The binder covers a patch of strands and adjoining loops on its target, a DUF4279 domain-containing protein from Pseudomonas. This surface mixes exposed tyrosines and other nonpolar side chains with charged residues and a cluster of asparagines.

Target sequence: MSFECTLEITANSSQNFSSSKFHVNLPKQYAYKENQKNGNISVSSNDFSFSSWPEFEKNTYDFLENLNFMSSEKELDALALRIAIYYDIEETVIFPFCFSNGLIKKAYEMKLSLEINGYPCSRES

The starting design is a 64-residue minibinder that meets this patch with two helices and the loop between them.

Starting sequence: SEETQRLIALLRSVLEKIAAAIRKYQELAEAAGDDSDDYDTRIKHNKRAYRMLARRLQQVLAAL

The predicted pose of the binder on its target:
Amino acid sequence: MSFECTLEITANSSQNFSSSKFHVNLPKQYAYKENQKNGNISVSSNDFSFSSWPEFEKNTYDFLENLNFMSSEKELDALALRIAIYYDIEETVIFPFCFSNGLIKKAYEMKLSLEINGYPCSRES
Amino acid sequence: SEETQRLIALLRSVLEKIAAAIRKYQELAEAAGDDSDDYDTRIKHNKRAYRMLARRLQQVLAAL
């Protein structure tokens, strides 16, 4: 049984925020979006699959490590990690969450609020 | 079969609930105006889920 996931960090930006300077540090595999009306930004991972919670946590930790510079950016605040998990309704009855101390500590150090959303789907092989 | 009819009913029920959630988030996004980002993201993910389940329903119906 596997799940698909997308990770996103969102942030509010100040009027002094420079997206061009931000992109110098942004890994090229991640997608950037900016809301032109309010200046809020988001950085999204590629979709990935996981079959176990440790695998999910490894991918998530790596995503946070690659975006660690966002936590030091003074023109950004209100950082939030948004986790979107797609679960197959024909296979999944209970989805256990078990956050490790390592991931919790990393999120705290980056001052992230956390949001997890499950989306019912169907995955065909 | 009875199992197939239960699956069809489940898929239709979930699709209806996703469509209702999309409409609710669209209304919240309009009310939030410039600050609609969180609702826009939830709409995006719900639409993706809807498309997957709709494709599954089509496959199940075609196999009857």
């Amino acid at each position: 049984m596997s799940f698909e996931c997308t990770l996103e960090i969102t942030a509010n930006s100040s009027q002094n925020f420079s997206s061009s300077k931000f992109h110098v540090n942004l890994p090229k595999q991640y997608a950037y979006k900016e809301n032109q009306k309010n200046g809020n930004i988001s950085v999204s991972s590629n979709d990935f699959s996981f079959s176990s919670w440790p695998e999910f946590e490894k991918n998530t930790y790596d995503f946070l490590e690659n975006l660690n510079f966002m936590s030091s950016e003074k023109e950004l605040d209100a950082l939030a990690l948004r986790i979107a998990i797609y679960y197959d309704i024909e296979e999944t009855v209970i989805f256990p969450f078990c956050f490790s101390n390592g991931l919790i500590k990393k999120a705290y150090e980056m001052k992230l609020s956390l949001e997890i959303n499950g989306y019912p789907c169907s995955r065909e092989s | 079969s009875e199992e197939t009819q239960r699956l069809i009913a489940l898929l239709r029920s979930v699709l209806e609930k996703i469509a209702a959630a999309i409409r609710k988030y669209q209304e919240l996004a309009e009310a939030a105006g410039d600050d609609s980002d969180d609702y826009d993201t939830r709409i995006k993910h719900n639409k993706r889920a809807y498309r997957m389940l709709a494709r599954r329903l089509q496959q199940v119906l075609a196999a009857l």

All structures and effects on binding described here are computed predictions, not measurements. Each trial edits the parent, the best design so far, and is compared with it.

The first trial changes binder Arg42 to Tyr in helix 2. The arginine forms a salt bridge with target Glu115 but lies near the positive charge of target Arg82. Compared with the parent, the edit produces much tighter predicted binding. Tyr42 rests against Glu115 and hydrogen-bonds to it, probably keeping a useful partner while relieving repulsion from Arg82. This variant becomes the parent.

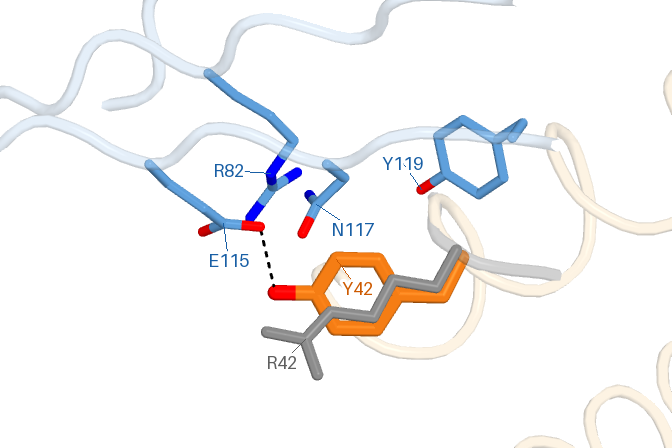
Arg42 to Tyr, with the old side chain gray, the new one orange, and target Arg82, Glu115, Asn117 and Tyr119 blue. The close-ups each come from a single predicted structure, whose polar contacts are dashed; the text follows the consensus of the predictions, so the two can differ.

Next, binder Asp34 goes to Ile and Tyr42 to Leu. Asp34, in the loop, touches target Lys37 and makes backbone hydrogen bonds to Asn35 and Asn38, while Tyr42 engages target Glu115. The computed verdict on binding: much worsened. Of those loop contacts, Ile34 keeps only the bond to Asn38, and Leu42 merely grazes target Asn117 and Tyr119. Either loss could be responsible, and the parent stays.

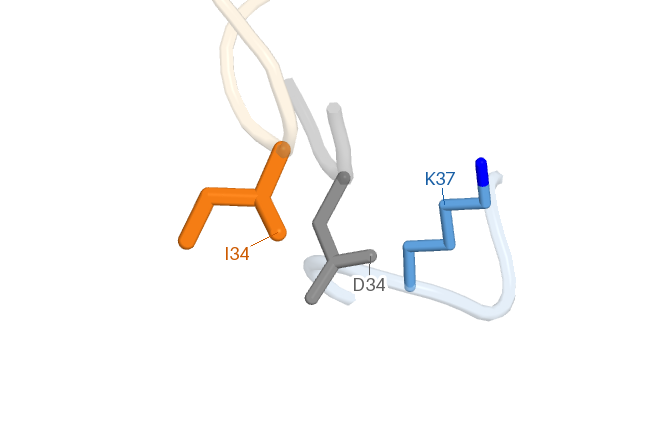
Asp34 to Ile, beside target Lys37.

Binder Asp38 to Glu and Thr41 to Arg alter helix 2 where it faces target Arg82, which makes a salt bridge with the aspartate and a hydrogen bond with the threonine. This variant is predicted to bind less strongly. Glu38 finds no lasting partner, and Arg41 lies against target Thr10 and Arg82. Trading attraction to Arg82 for a nearby like charge plausibly explains the decline. Neither edit is kept.

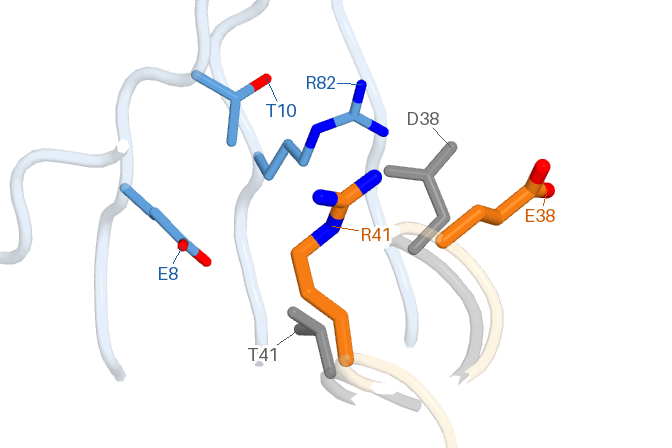
Asp38 to Glu and Thr41 to Arg, with target Glu8, Thr10 and Arg82.

Another trial pairs binder Tyr42 to Phe with Leu53 to Arg. Tyr42 bonds to target Glu115, and Leu53, farther along helix 2, nestles among target Ile89, Pro120, Cys121 and Ser122. Following these edits, the modelled complex shows severely impaired binding. The binder cannot be placed reliably, so no new contacts can be read. Putting a charge into a largely nonpolar site may be costly, as may removing the tyrosine hydroxyl. Both edits are dropped.

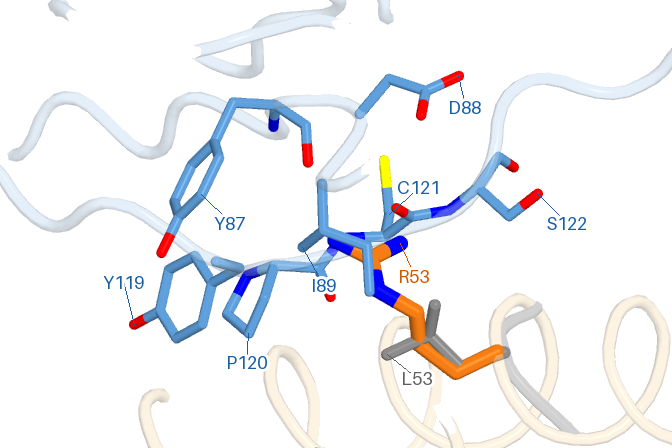
Leu53 to Arg, laid onto the parent's pose near target Ile89, Pro120, Cys121 and Ser122.

Binder Asp37 to Ser shortens a residue early in helix 2 that hydrogen-bonds to target Asn35, Asn38 and Asn40. With this edit in place, the binder is expected to hold the target far more loosely. Ser37 only brushes Asn35, and binder Asp35 loses its bond to Asn38. Serine seems unable to replace a carboxylate that accepts hydrogen bonds from the clustered amides, so the aspartate stays.

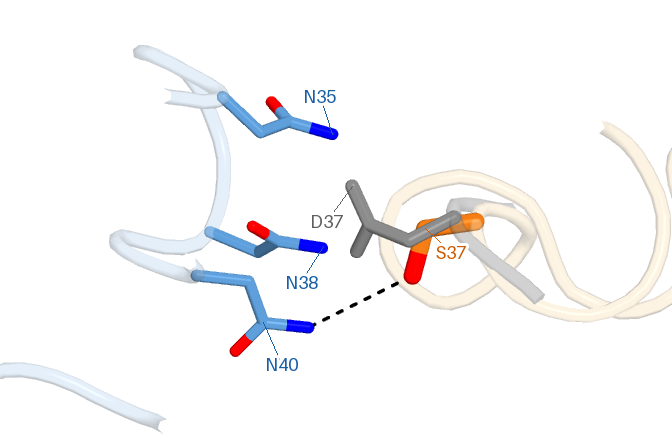
Asp37 to Ser, with target Asn35, Asn38 and Asn40.

Binder Asp37 to Glu offers the same target asparagines a carboxylate on a longer side chain. Relative to the parent, it produces looser predicted binding. Glu37 retains the hydrogen bonds but no longer sits snugly against Asn35. The extra methylene probably adds flexibility and worsens the fit, suggesting that length matters alongside chemistry. The parent is unchanged.

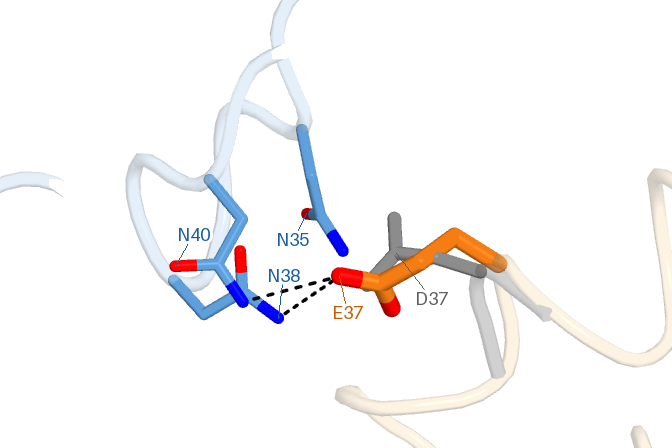
Asp37 to Glu, with target Asn35, Asn38 and Asn40.

Binder Tyr42 to Arg now comes with Arg48 to Thr. Tyr42 contacts target Glu115, while Arg48, midway along helix 2, forms salt bridges with target Glu4 and Asp47 and leans on Tyr86. The predicted verdict is that binding worsens greatly. Arg42 again sits near target Arg82, and Thr48 touches Tyr86 without the salt bridges. The first trial already shows a cost for Arg42, so the share due to Thr48 is uncertain. Neither is retained.

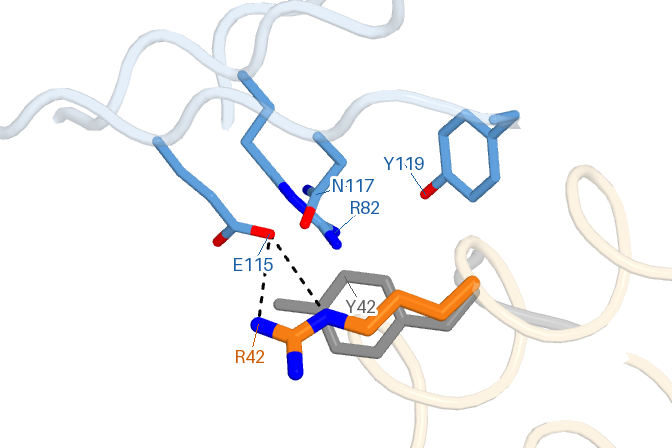
Tyr42 to Arg, with target Arg82, Glu115, Asn117 and Tyr119.

The next edits are binder Arg48 to Lys and Arg56 to His. Arg48 pairs with target Glu4 and Asp47, and Arg56, late in helix 2, pairs with target Glu90 and touches Ser122. The variant probably binds less strongly, according to the prediction. Lys48 preserves its salt bridges, whereas His56 offers Glu90 a hydrogen bond instead. Histidine is usually neutral, so weaker attraction may contribute, though contacts around target Tyr86 also shift. Both arginines stay.

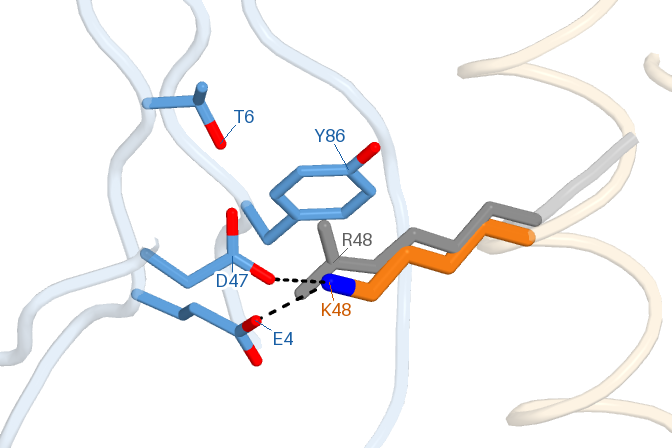
Arg48 to Lys, with target Glu4, Thr6, Asp47 and Tyr86.

In helix 1, binder Leu10 goes to Lys and Lys17 to Glu. Leu10 rests on target Ile89, and Lys17 has no persistent contact with the target. After these edits, the complex shows improved binding in the prediction. Lys10 still lies against Ile89 and adds a hydrogen bond to its backbone. Lysine's hydrocarbon stem and polar tip may suit this loop, although an indirect effect of Glu17 cannot be excluded. Both edits pass into the new parent.

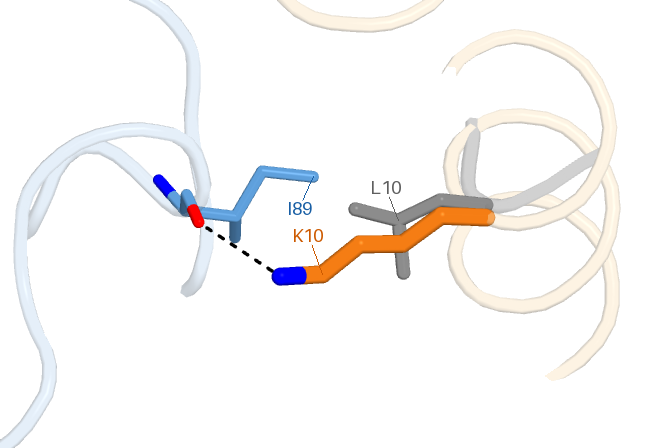
Leu10 to Lys, beside target Ile89.

Binder Asn46 to Glu and Ala49 to Lys change the middle of helix 2. Asn46 rests on target Tyr119, and Ala49 lightly meets Tyr86, Tyr119 and Pro120. Once these edits are made, the binder is predicted to bind far more loosely. No dependable arrangement of the complex emerges, leaving the cause uncertain. Larger, charged side chains may fit poorly against these rings. The parent stands.

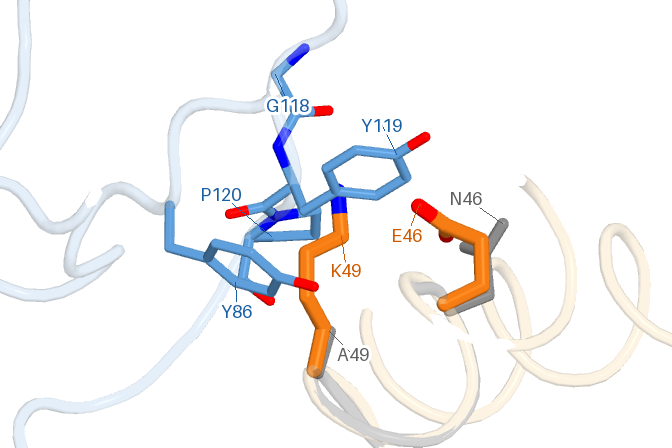
Asn46 to Glu and Ala49 to Lys, laid onto the parent's pose near target Tyr86, Gly118, Tyr119 and Pro120.

Binder Thr41 to Ile and Tyr42 to Val replace residues that hydrogen-bond to target Arg82 and Glu115, respectively. Against the parent, the pair yields looser computed binding. Ile41 still touches Arg82 without bonding to it, and Val42 only skims target Asn117 and Tyr119. The lost hydrogen bonds and weakened contacts from the binder's loop apparently outweigh gains elsewhere, including a salt bridge from binder Lys44 to target Glu8. The edits are set aside.

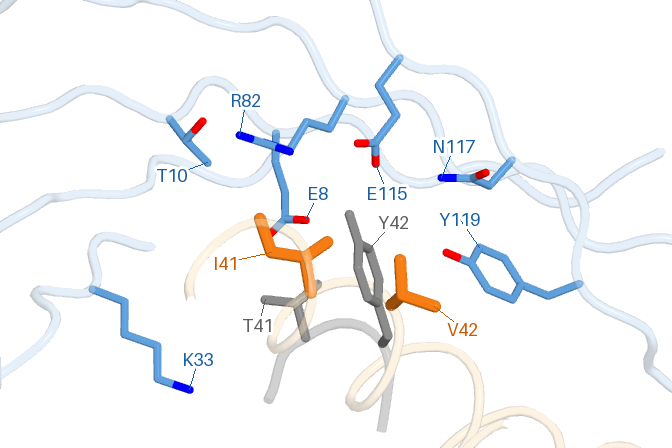
Thr41 to Ile and Tyr42 to Val, with target residues including Arg82, Glu115, Asn117 and Tyr119.

Back in helix 1, binder Leu7 goes to Met and Lys10 to Thr. Leu7 lies against target Glu90, and Lys10 bonds to the backbone of target Ile89. The modelled verdict on binding: worsened. Each new residue scarcely reaches its old partner, and the backbone bond disappears. A slacker hold on this target loop is the likely reason, though the edits cannot be judged separately. Neither is carried forward.

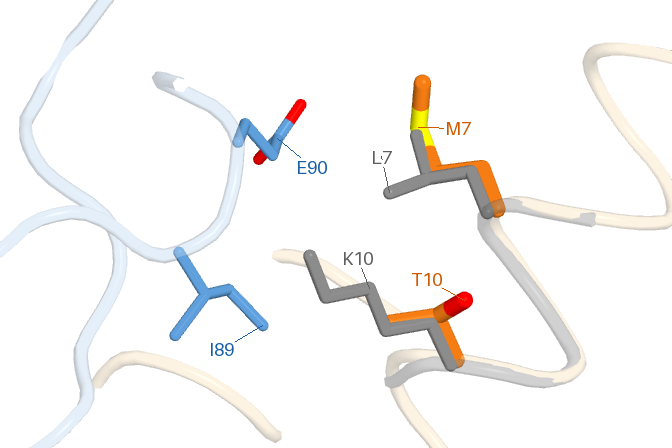
Leu7 to Met and Lys10 to Thr, with target Ile89 and Glu90.

Binder Val14 to Thr and Leu15 to Met also fall in helix 1. In this parent, Val14 touches target Pro120, while Leu15 makes no consistent contact with the target. The variant is expected to bind more strongly. Thr14 meets both Ile89 and Pro120, and Met15 remains off the interface. Binder Ala49 settles against target Tyr86 as binder Leu53 leaves Pro120. The helices may seat a little differently, but the contacts do not clearly explain the gain. This variant becomes the parent.

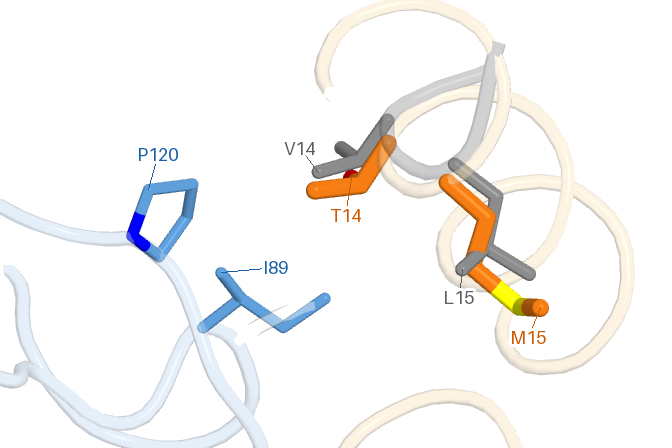
Val14 to Thr and Leu15 to Met, with target Ile89 and Pro120.

Binder Lys10 to Thr is then combined with Arg56 to Ala. The lysine bonds to the backbone of target Ile89, and the arginine pairs with target Glu90. Following these edits, the complex shows greatly impaired predicted binding. Both interactions vanish, leaving Thr10 faintly touching Ile89 and Ala56 grazing target Ser122. Both helices probably lose their purchase on the same target loop, and the parent is retained.

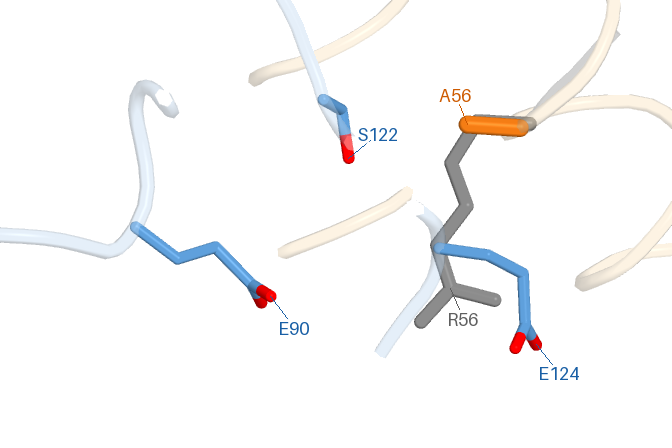
Arg56 to Ala, with target Glu90, Ser122 and Glu124.

Binder Asp37 to Phe puts an aromatic ring where the parent's carboxylate hydrogen-bonds to target Asn35 and Asn38. With the edit made, the modelled binder holds the target much more loosely. Phe37 has only glancing contact with target Arg82 and Glu115, and the binder's loop also loses bonds to the asparagines. A bulky nonpolar group appears ill suited to this polar cluster, so Asp37 stays.

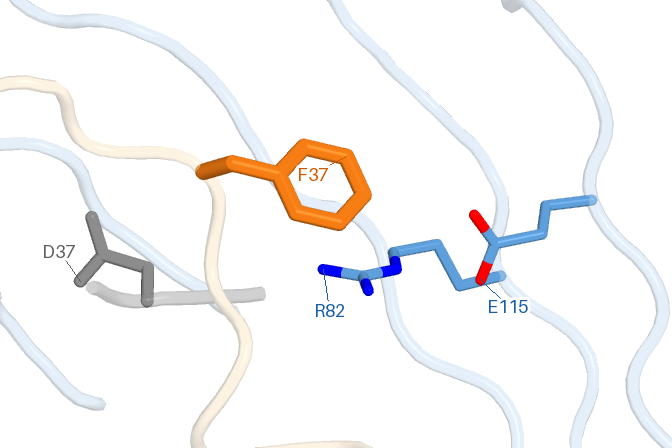
Asp37 to Phe, with the parent laid onto the new pose near target Arg82 and Glu115.

Binder Arg56 to Pro and Gln59 to Val sit toward the end of helix 2. Arg56 pairs with target Glu90 and rests on Ser122, while Gln59 just reaches target Glu124. Compared with the parent, the edits produce far looser predicted binding. Pro56 hardly meets Ser122, and Val59 has no stable target partner. The missing salt bridge is a plausible cause, and proline may also distort the helix. Neither edit is kept.

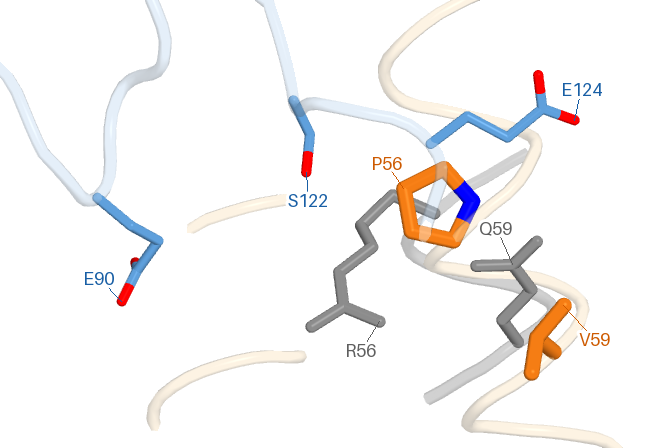
Arg56 to Pro and Gln59 to Val, with target Glu90, Ser122 and Glu124.

The best design overall carries Arg42 to Tyr, Leu10 to Lys, Lys17 to Glu, Val14 to Thr and Leu15 to Met. It is predicted to bind far better than the starting design, and its interface is modelled with confidence.

Final sequence: SEETQRLIAKLRSTMEEIAAAIRKYQELAEAAGDDSDDYDTYIKHNKRAYRMLARRLQQVLAAL

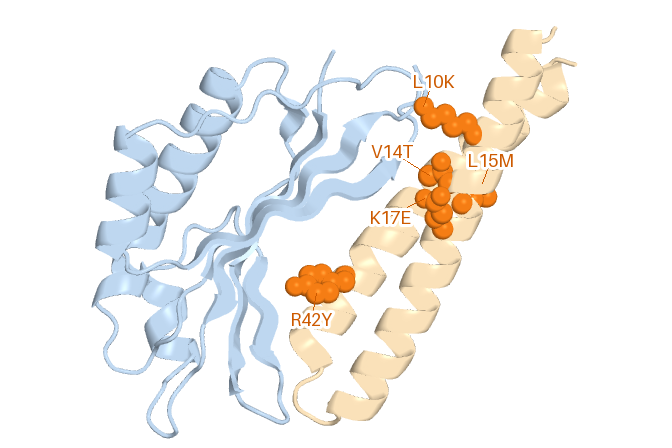
The whole final complex, with the target pale blue, the binder pale orange, and side chains that differ from the start as orange spheres.

Against this target, the predictions favor a binder whose helix 2 carries most of the interface. The clearest preferences, each isolated by a single edit, are aspartate at binder position 37 for the target's asparagine cluster, and tyrosine over arginine at 42, beside target Glu115 and Arg82. Paired edits more tentatively support binder Asp38 and Thr41 facing target Arg82, and positive side chains at 48, for target Glu4 and Asp47, and at 56, for target Glu90. Between these polar sites, the favored design sets binder His45 (never varied), Asn46, a small Ala49 and a nonpolar Leu53 against the target's tyrosines and neighboring loops.

On helix 1, the predictions favor Leu7, Lys10 and Thr14 covering target Glu90, Ile89 and Pro120, again on the evidence of paired edits. They disfavor positive charge next to target Arg82, nonpolar replacements for hydrogen-bonding side chains, loss of the salt bridge to Glu90, and long charged residues in the closely fitted region around binder positions 46, 49 and 53.